Reshaping a nanobody against an ArsR family regulator

The target was an ArsR family transcriptional regulator from Natrialbaceae, possibly a single domain of it.

Target sequence: MPEQQPSDLEDHPPSTKLVYKVLEYADEPLTQAEIKTEAQLTQRTVYNALGDLQEIDLVESRPYTDDLRKRLYSLK

Starting nanobody: QVQLQESGGGLVQPGGSLRLSCAASGSTDNIMYMGWYRQAPGKQREQVATIDMFGNTDYADSVKGRFTISRDNAKNTVYLQMNSLKPEDTAVYYCNALWVDDGDEEQDSWGQGTQVTVSS

A model of the two together, with the target as the first chain:
Amino acid sequence: MPEQQPSDLEDHPPSTKLVYKVLEYADEPLTQAEIKTEAQLTQRTVYNALGDLQEIDLVESRPYTDDLRKRLYSLK
Amino acid sequence: QVQLQESGGGLVQPGGSLRLSCAASGSTDNIMYMGWYRQAPGKQREQVATIDMFGNTDYADSVKGRFTISRDNAKNTVYLQMNSLKPEDTAVYYCNALWVDDGDEEQDSWGQGTQVTVSS
């Protein structure tokens, strides 16, 4: 099994690592609001963390429902 | 605290193309999404296309394959390229930004709207 702490995260803020862990332990993809609740971070911090995780290809997202601005996030 | 300015609307024949632009100013670092909505006479405003600050895009089914949303390198301007226009696309098109204020609350900013008319 691969390491649960990818080396790509070593230089990232604790908040980004926390968002990664929230997604790692989730049983299903999560919305941004669910991640915010679980991580107890601000919405802006969660959004930035998800951006960084997508940039380094650890997280993917897909459309959620009828609202084009609602996305589900999961580990790749 | 996010202000939006639209341009590019007009009158076009069916099958034609238009490109809408929307420039954002103010607290632009707080923007999470930008996008386009439209409202035809007698109808409710509907989402057309969205783009987030990481380049993820989504489209209403009615415009997929014909419309493309994009951002420039400055990340403060979004475009809507509208190809293969149909009379059904006639509407006022509004730029929207979803951003987070100092209290961590989501806020919408709206442009004034630009008319797109597709007339046979």
């Amino acid at each position: 099994m691969p390491e649960q702490q990818p080396s790509d995260l070593e230089d990232h803020p604790p908040s980004t690592k926390l968002v990664y862990k929230v997604l790692e332990y989730a049983d299903e993809p999560l919305t941004q609001a669910e991640i915010k609740t679980e991580a107890q971070l601000t919405q802006r911090t969660v959004y930035n963390a998800l951006g960084d995780l997508q940039e380094i290809d650890l997280v993917e997202s897909r459309p959620y429902t009828d609202d084009l601005r609602k996305r589900l996030y999961s580990l790749k | 605290q996010v202000q939006l300015q639209e341009s590019g609307g007009g009158l076009v024949q069916p099958g034609g193309s238009l490109r809408l632009s929307c420039a954002a100013s103010g607290s632009t670092d707080n923007i999470m999404y930008m996008g386009w909505y439209r409202q035809a006479p007698g109808k409710q405003r509907e989402q057309v296309a969205t783009i987030d600050m990481f380049g993820n895009t989504d489209y209403a089914d009615s415009v997929k394959g014909r419309f493309t949303i994009s951002r420039d390198n400055a990340k403060n301007t979004v475009y809507l390229q509208m190809n293969s226009l149909k009379p059904e696309d006639t509407a006022v098109y509004y730029c929207n930004a979803l951003w987070v204020d100092d209290g961590d609350e989501e806020q919408d900013s709206w442009g004034q709207g630009t008319q797109v008319t597709v007339s046979s």

The site on the target included a helical face bearing K36, Q43, R44, Y47 and Q54, and a stretch of loop and strand bearing P63, D67, L68, R69 and R71. Residues are numbered sequentially along each chain, not by an antibody scheme. All structures and binding outcomes here were computed, and none was measured. Each round altered the nanobody that was the best design so far and was judged against it.

Round 1 combined N30I in CDR1 with D104T in CDR3. N30 had hydrogen-bonded to target R44, while D104 had formed a salt bridge with target K36, lain against T42 and Q43, and bonded to the Q43 backbone. The pair was predicted to impair binding severely. No reliable pose emerged, so the lost charge and polar bonds were only a plausible cause.

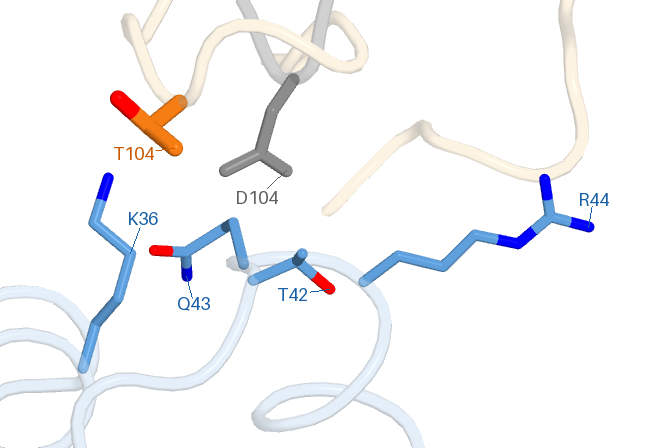
D104T beside target K36, T42, Q43 and R44, with the old side chain gray, the new one orange and target residues blue. Each close-up shows one of several predicted models, with close polar atoms joined by dashes; the text follows the consensus of the predictions, so the two can differ.

Round 2 tried F54N and N56R in CDR2. F54 had rested against target Y47 and G51, and N56 had bonded to target Q54 and touched R71. These changes were predicted to be damaging. The variant could not be placed with confidence, but removing an aromatic surface and adding positive charge near target R71 could each have hurt.

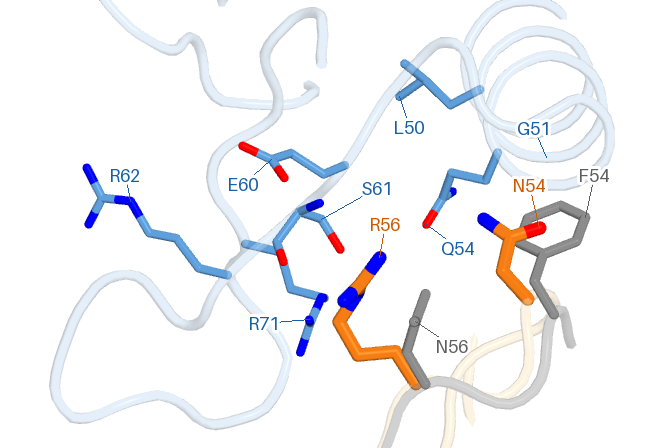
F54N and N56R overlaid on the earlier pose, with target L50, G51, Q54 and R71.

Round 3 paired D58V in CDR2 with L98F in CDR3. D58 had touched target P63 and L68 and formed a salt bridge with R71, and L98 had leaned on target R69. Binding was predicted to suffer. Both new residues kept the packing, but the salt bridge disappeared, as did a hydrogen bond from binder N96 to target R69. The larger phenylalanine may have disturbed that arginine's surroundings.

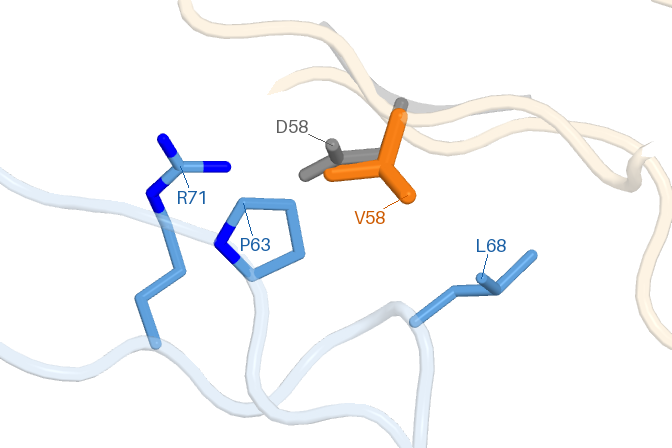
D58V with target P63, L68 and R71.

Round 4 introduced M53G and Y59H in CDR2. M53 had lain against target Y47 and bonded to it through its own backbone, while Y59 only grazed target L68. The result was predicted to improve binding greatly, and both changes were kept. G53 retained the backbone bond and H59 stayed peripheral. Binder F54 gained contact with target Q54, and binder V100 replaced E106 against target Q43. Glycine may have let the loop settle closer, though its effect was not isolated.

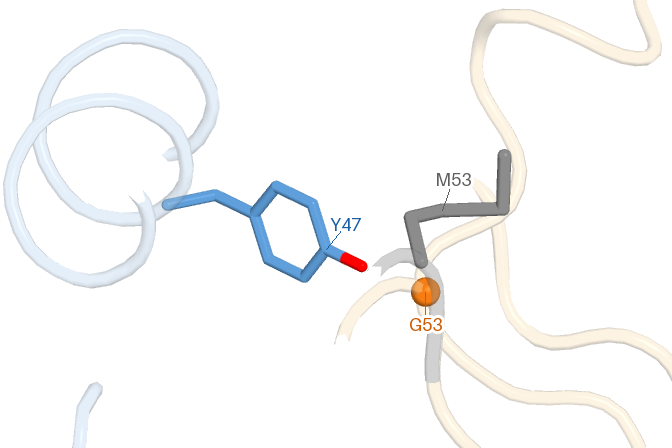
M53G with target Y47.

Round 5 made Y33N in CDR1 and T50L in CDR2. Y33 had packed against target R69 and bonded to its backbone, and T50 had done the same with target L68. Together they were predicted to impair binding. N33 kept only the hydrogen bond, and L50, lacking a hydroxyl, touched target R69 instead of L68. Binder framework residues Y37 and Q47 lost bonds to target R69 and D67, suggesting a loosened hold on the loop despite new salt bridges elsewhere.

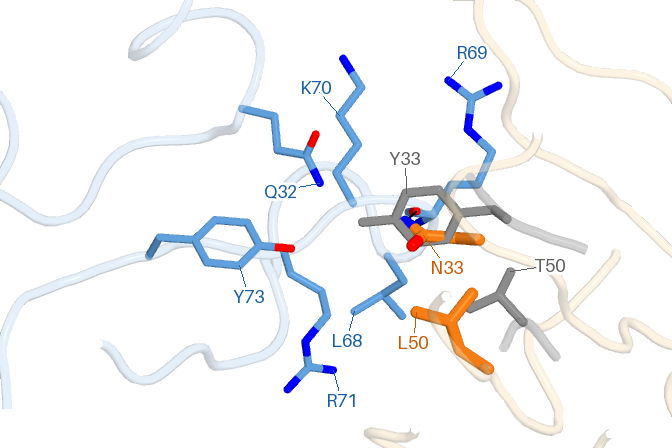
Y33N and T50L with target L68, R69, K70 and R71.

Round 6 tested Y33K alone, replacing the same tyrosine beside target R69. It was predicted to be highly damaging. There was no dependable model of the complex, but a lysine near target R69, K70 and R71 would probably face charge repulsion.

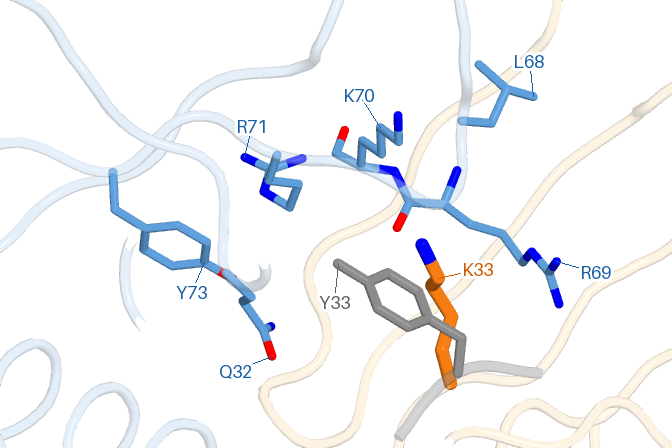
Y33K overlaid on the earlier pose, with target R69, K70 and R71.

Round 7 joined F54Y to D104N. F54 by now covered target Y47, L50, G51 and Q54, and D104 held target K36, T42 and the backbone of Q43 and R44. The prediction was for impaired binding. Y54 added a bond to the target Y47 backbone but lost Q54, while N104 kept only its contact with T42. Asparagine resembles aspartate in shape, so the missing charge was a likely contributor.

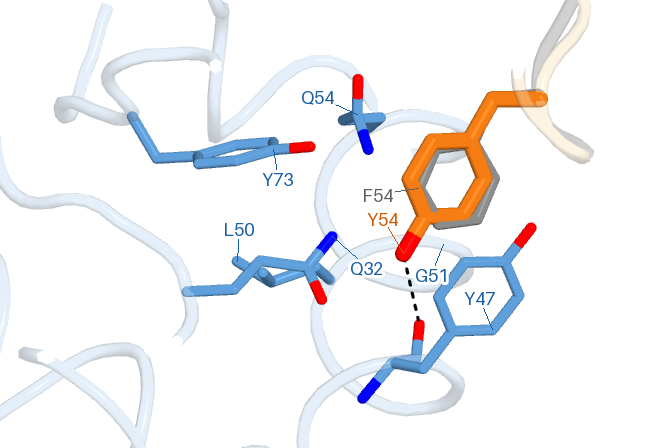
F54Y with target Y47, L50, G51 and Q54.

In round 8, D104W alone replaced the aspartate that linked target K36 to the backbone of Q43 and R44. This was predicted to impair binding sharply, and no trustworthy pose was found. Backbone NH groups at the start of a helix often welcome a small anion, a role that a bulky, neutral tryptophan probably could not fill.

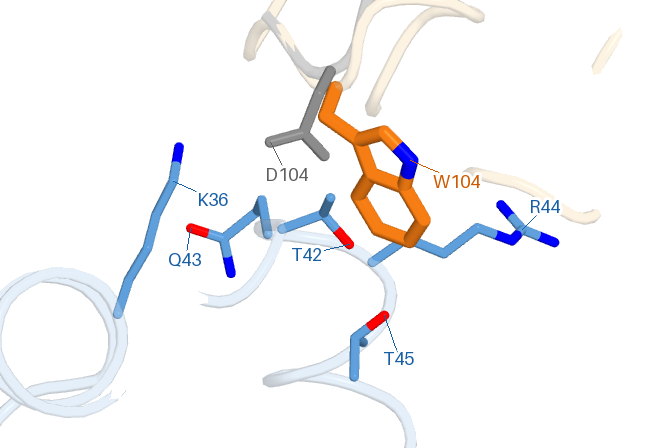
D104W overlaid on the earlier pose, with target K36, T42, Q43 and R44.

Round 9 made the single change D58A, at the aspartate that touched target P63 and L68 and paired with R71. It was predicted to be advantageous and was carried forward. Alanine preserved the packing, and the backbone of binder T57 gained a hydrogen bond to target R71, although binder F54 lost some contact. The salt bridge was evidently dispensable, perhaps because burying a charge beside proline and leucine was costly.

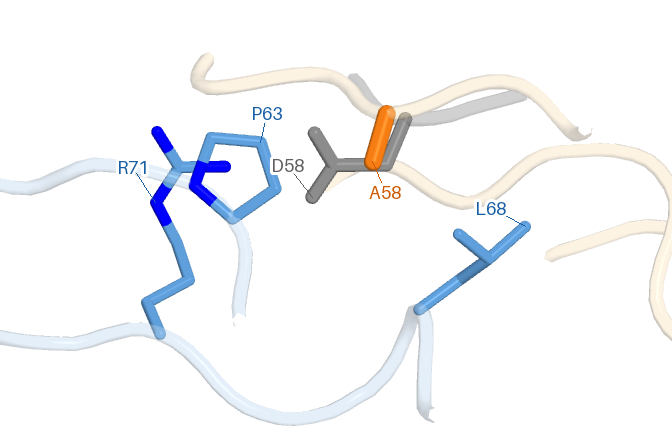
D58A with target P63, L68 and R71.

Round 10 combined I31F in CDR1 with D108A in CDR3. I31 had hardly reached target Y47, whereas D108 had formed a salt bridge with target R69. The combination was predicted to be damaging. F31 bonded to target Y47 through its backbone, but A108 made no lasting contact, and binder N96 lost its bond to target R69. Weaker support for that arginine probably outweighed the gain.

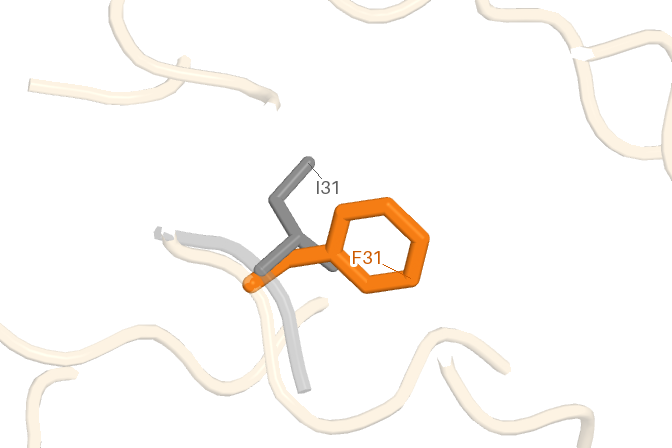
I31F, with no target residue near enough to be drawn.

Round 11 brought in M32Y and N96Y. M32, in CDR1, had nestled against target Q43 and Y47 with a backbone bond to the latter, and N96, in CDR3, had bonded to target R69. The two were predicted to impair binding. Both tyrosines added contacts, Y32 reaching target Q32 and the backbone of Q43 and R44. However, binder Y37 and L98 let go of target R69, and binder Q47 lost its bond to target D67. The added bulk may have displaced these neighbors.

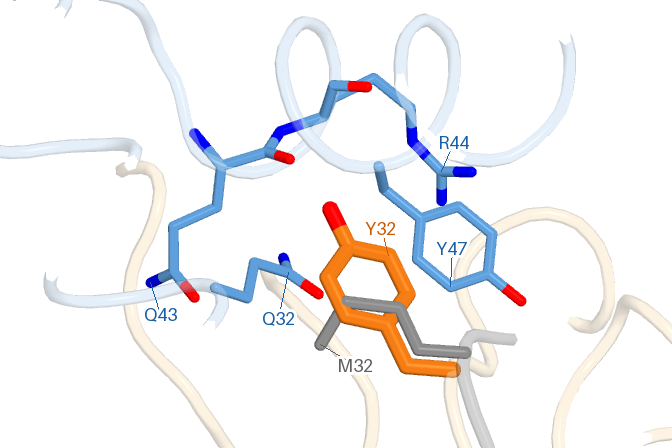
M32Y with target Q32, Q43, R44 and Y47.

Round 12 tried D52M and T57S in CDR2. D52 had only brushed target Y47 and R71, and T57 had bonded to R71 through its backbone. A large loss of binding was predicted. M52 packed against both target residues and S57 kept the bond, so the contacts did not explain the outcome.

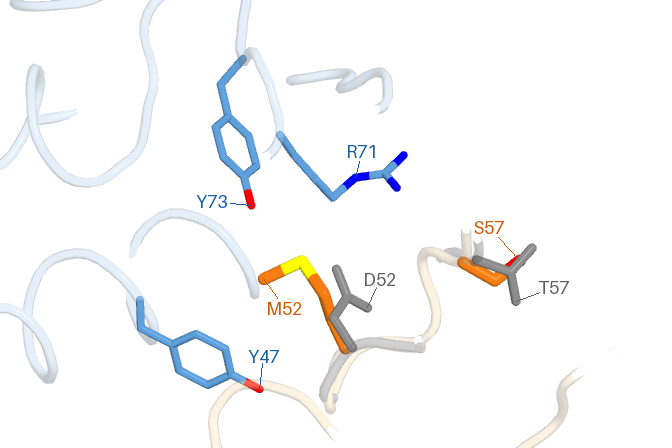
D52M and T57S with target Y47, R71 and Y73.

Round 13 paired G53D with L98I. G53 had offered a backbone bond to target Y47, and L98 had rested on target R69. This variant was predicted to impair binding markedly. D53 added packing and a hydrogen bond with target Y47, and I98 still touched R69, but binder Y33 and N96 lost contacts with that arginine. Either a side chain at position 53 or branching at 98 may have shifted the fit.

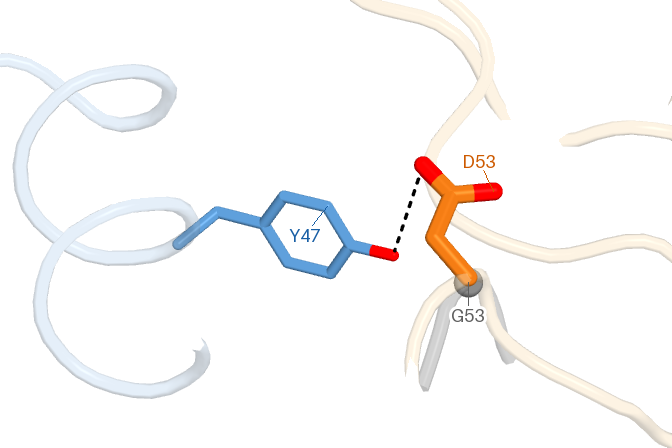
G53D with target Y47.

Round 14 made N30G and Y33V in CDR1. N30 had bonded to target R44, and Y33 had lain along target R69 and bonded to its backbone. The pair was predicted to improve binding and became the best design so far. Both hydrogen bonds vanished, but V33 still touched target R69, and binder Q47, T50 and F54 gained packing with target D67, R69 and L50, respectively. Smaller residues may have allowed closer seating, though neither change was tested alone.

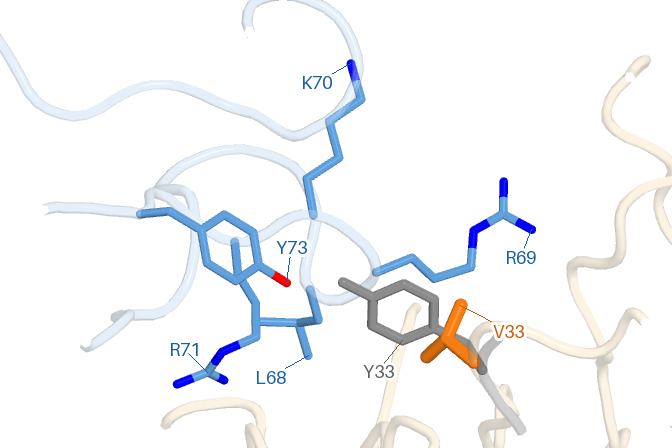
Y33V with target L68, R69, K70 and R71.

Round 15 combined G30R with D104A. G30 had sat at the edge of target R44, and D104 still engaged target K36 and T42 through R44. These changes were predicted to be damaging. R30 put a positive charge close to target R44, A104 had no stable partner, and binder M32 lost its bond to target Y47. Both changes probably worsened the charge match.

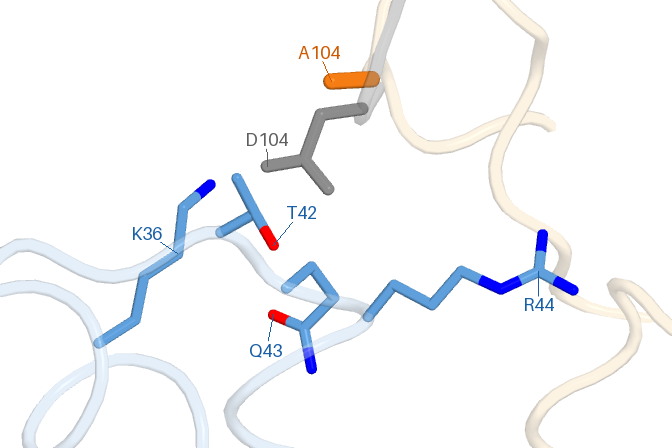
D104A with target K36, T42, Q43 and R44.

Round 16 tested T50S and D108G. T50 had bonded to the target L68 backbone and touched L68 and R69, while D108 had paired with R69. Weaker binding was predicted. Serine kept its hold on target L68 but not R69, and glycine gave up the salt bridge. As in round 10, stripping partners from that arginine was a likely cause.

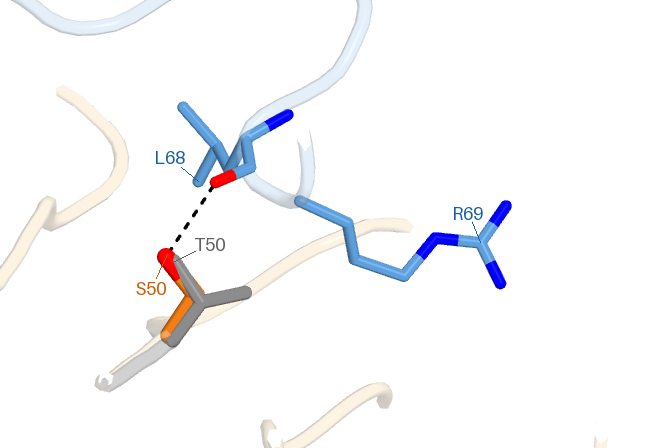
T50S with target L68 and R69.

Round 17 made V33W alone, where valine had packed against target R69. The change was predicted to impair binding. Tryptophan touched both target R69 and R71, so lost contact did not account for it; the large ring may have crowded the loop.

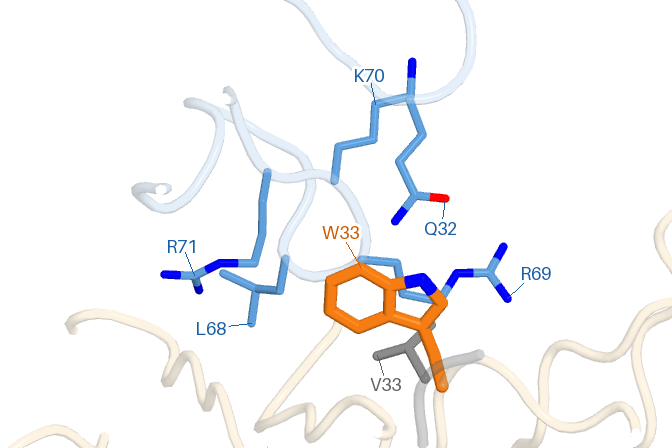
V33W with target L68, R69, K70 and R71.

The best design overall came from round 14 and carried N30G, Y33V, M53G, D58A and Y59H. It had a confidently modelled interface and was predicted to bind far better than the starting nanobody.

Final sequence: QVQLQESGGGLVQPGGSLRLSCAASGSTDGIMVMGWYRQAPGKQREQVATIDGFGNTAHADSVKGRFTISRDNAKNTVYLQMNSLKPEDTAVYYCNALWVDDGDEEQDSWGQGTQVTVSS

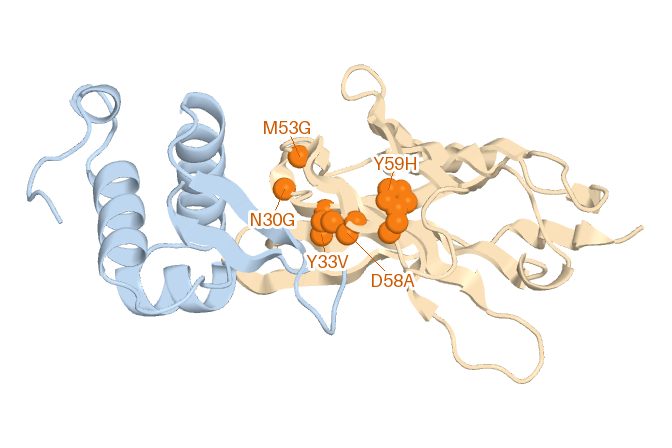
The final complex, with the target pale blue, the binder pale orange and side chains that differ from the start as orange spheres.

The predictions favored a binder that met this target's positive charges with well-placed acids: D104 at target K36 and the neighboring helix backbone, D108 at target R69, and D29 at target R44. Every variant lacking D104 or D108 fared worse, though only D104W was tested alone. Target R69 was also held by hydrogen bonds from binder Y37 and N96, while binder Q47 and the T50 hydroxyl secured the loop at target D67 and L68. Binder M32 and F54 supplied hydrophobic surfaces around target Y47, and binder N56 bonded to target Q54.

Elsewhere the predictions favored small side chains: alanine at binder position 58 and, with less certain individual credit, glycine at 30 and 53 and valine at 33. They argued against positive charge near the target's arginines and against extra bulk around target R69, even when a larger residue made more contacts of its own.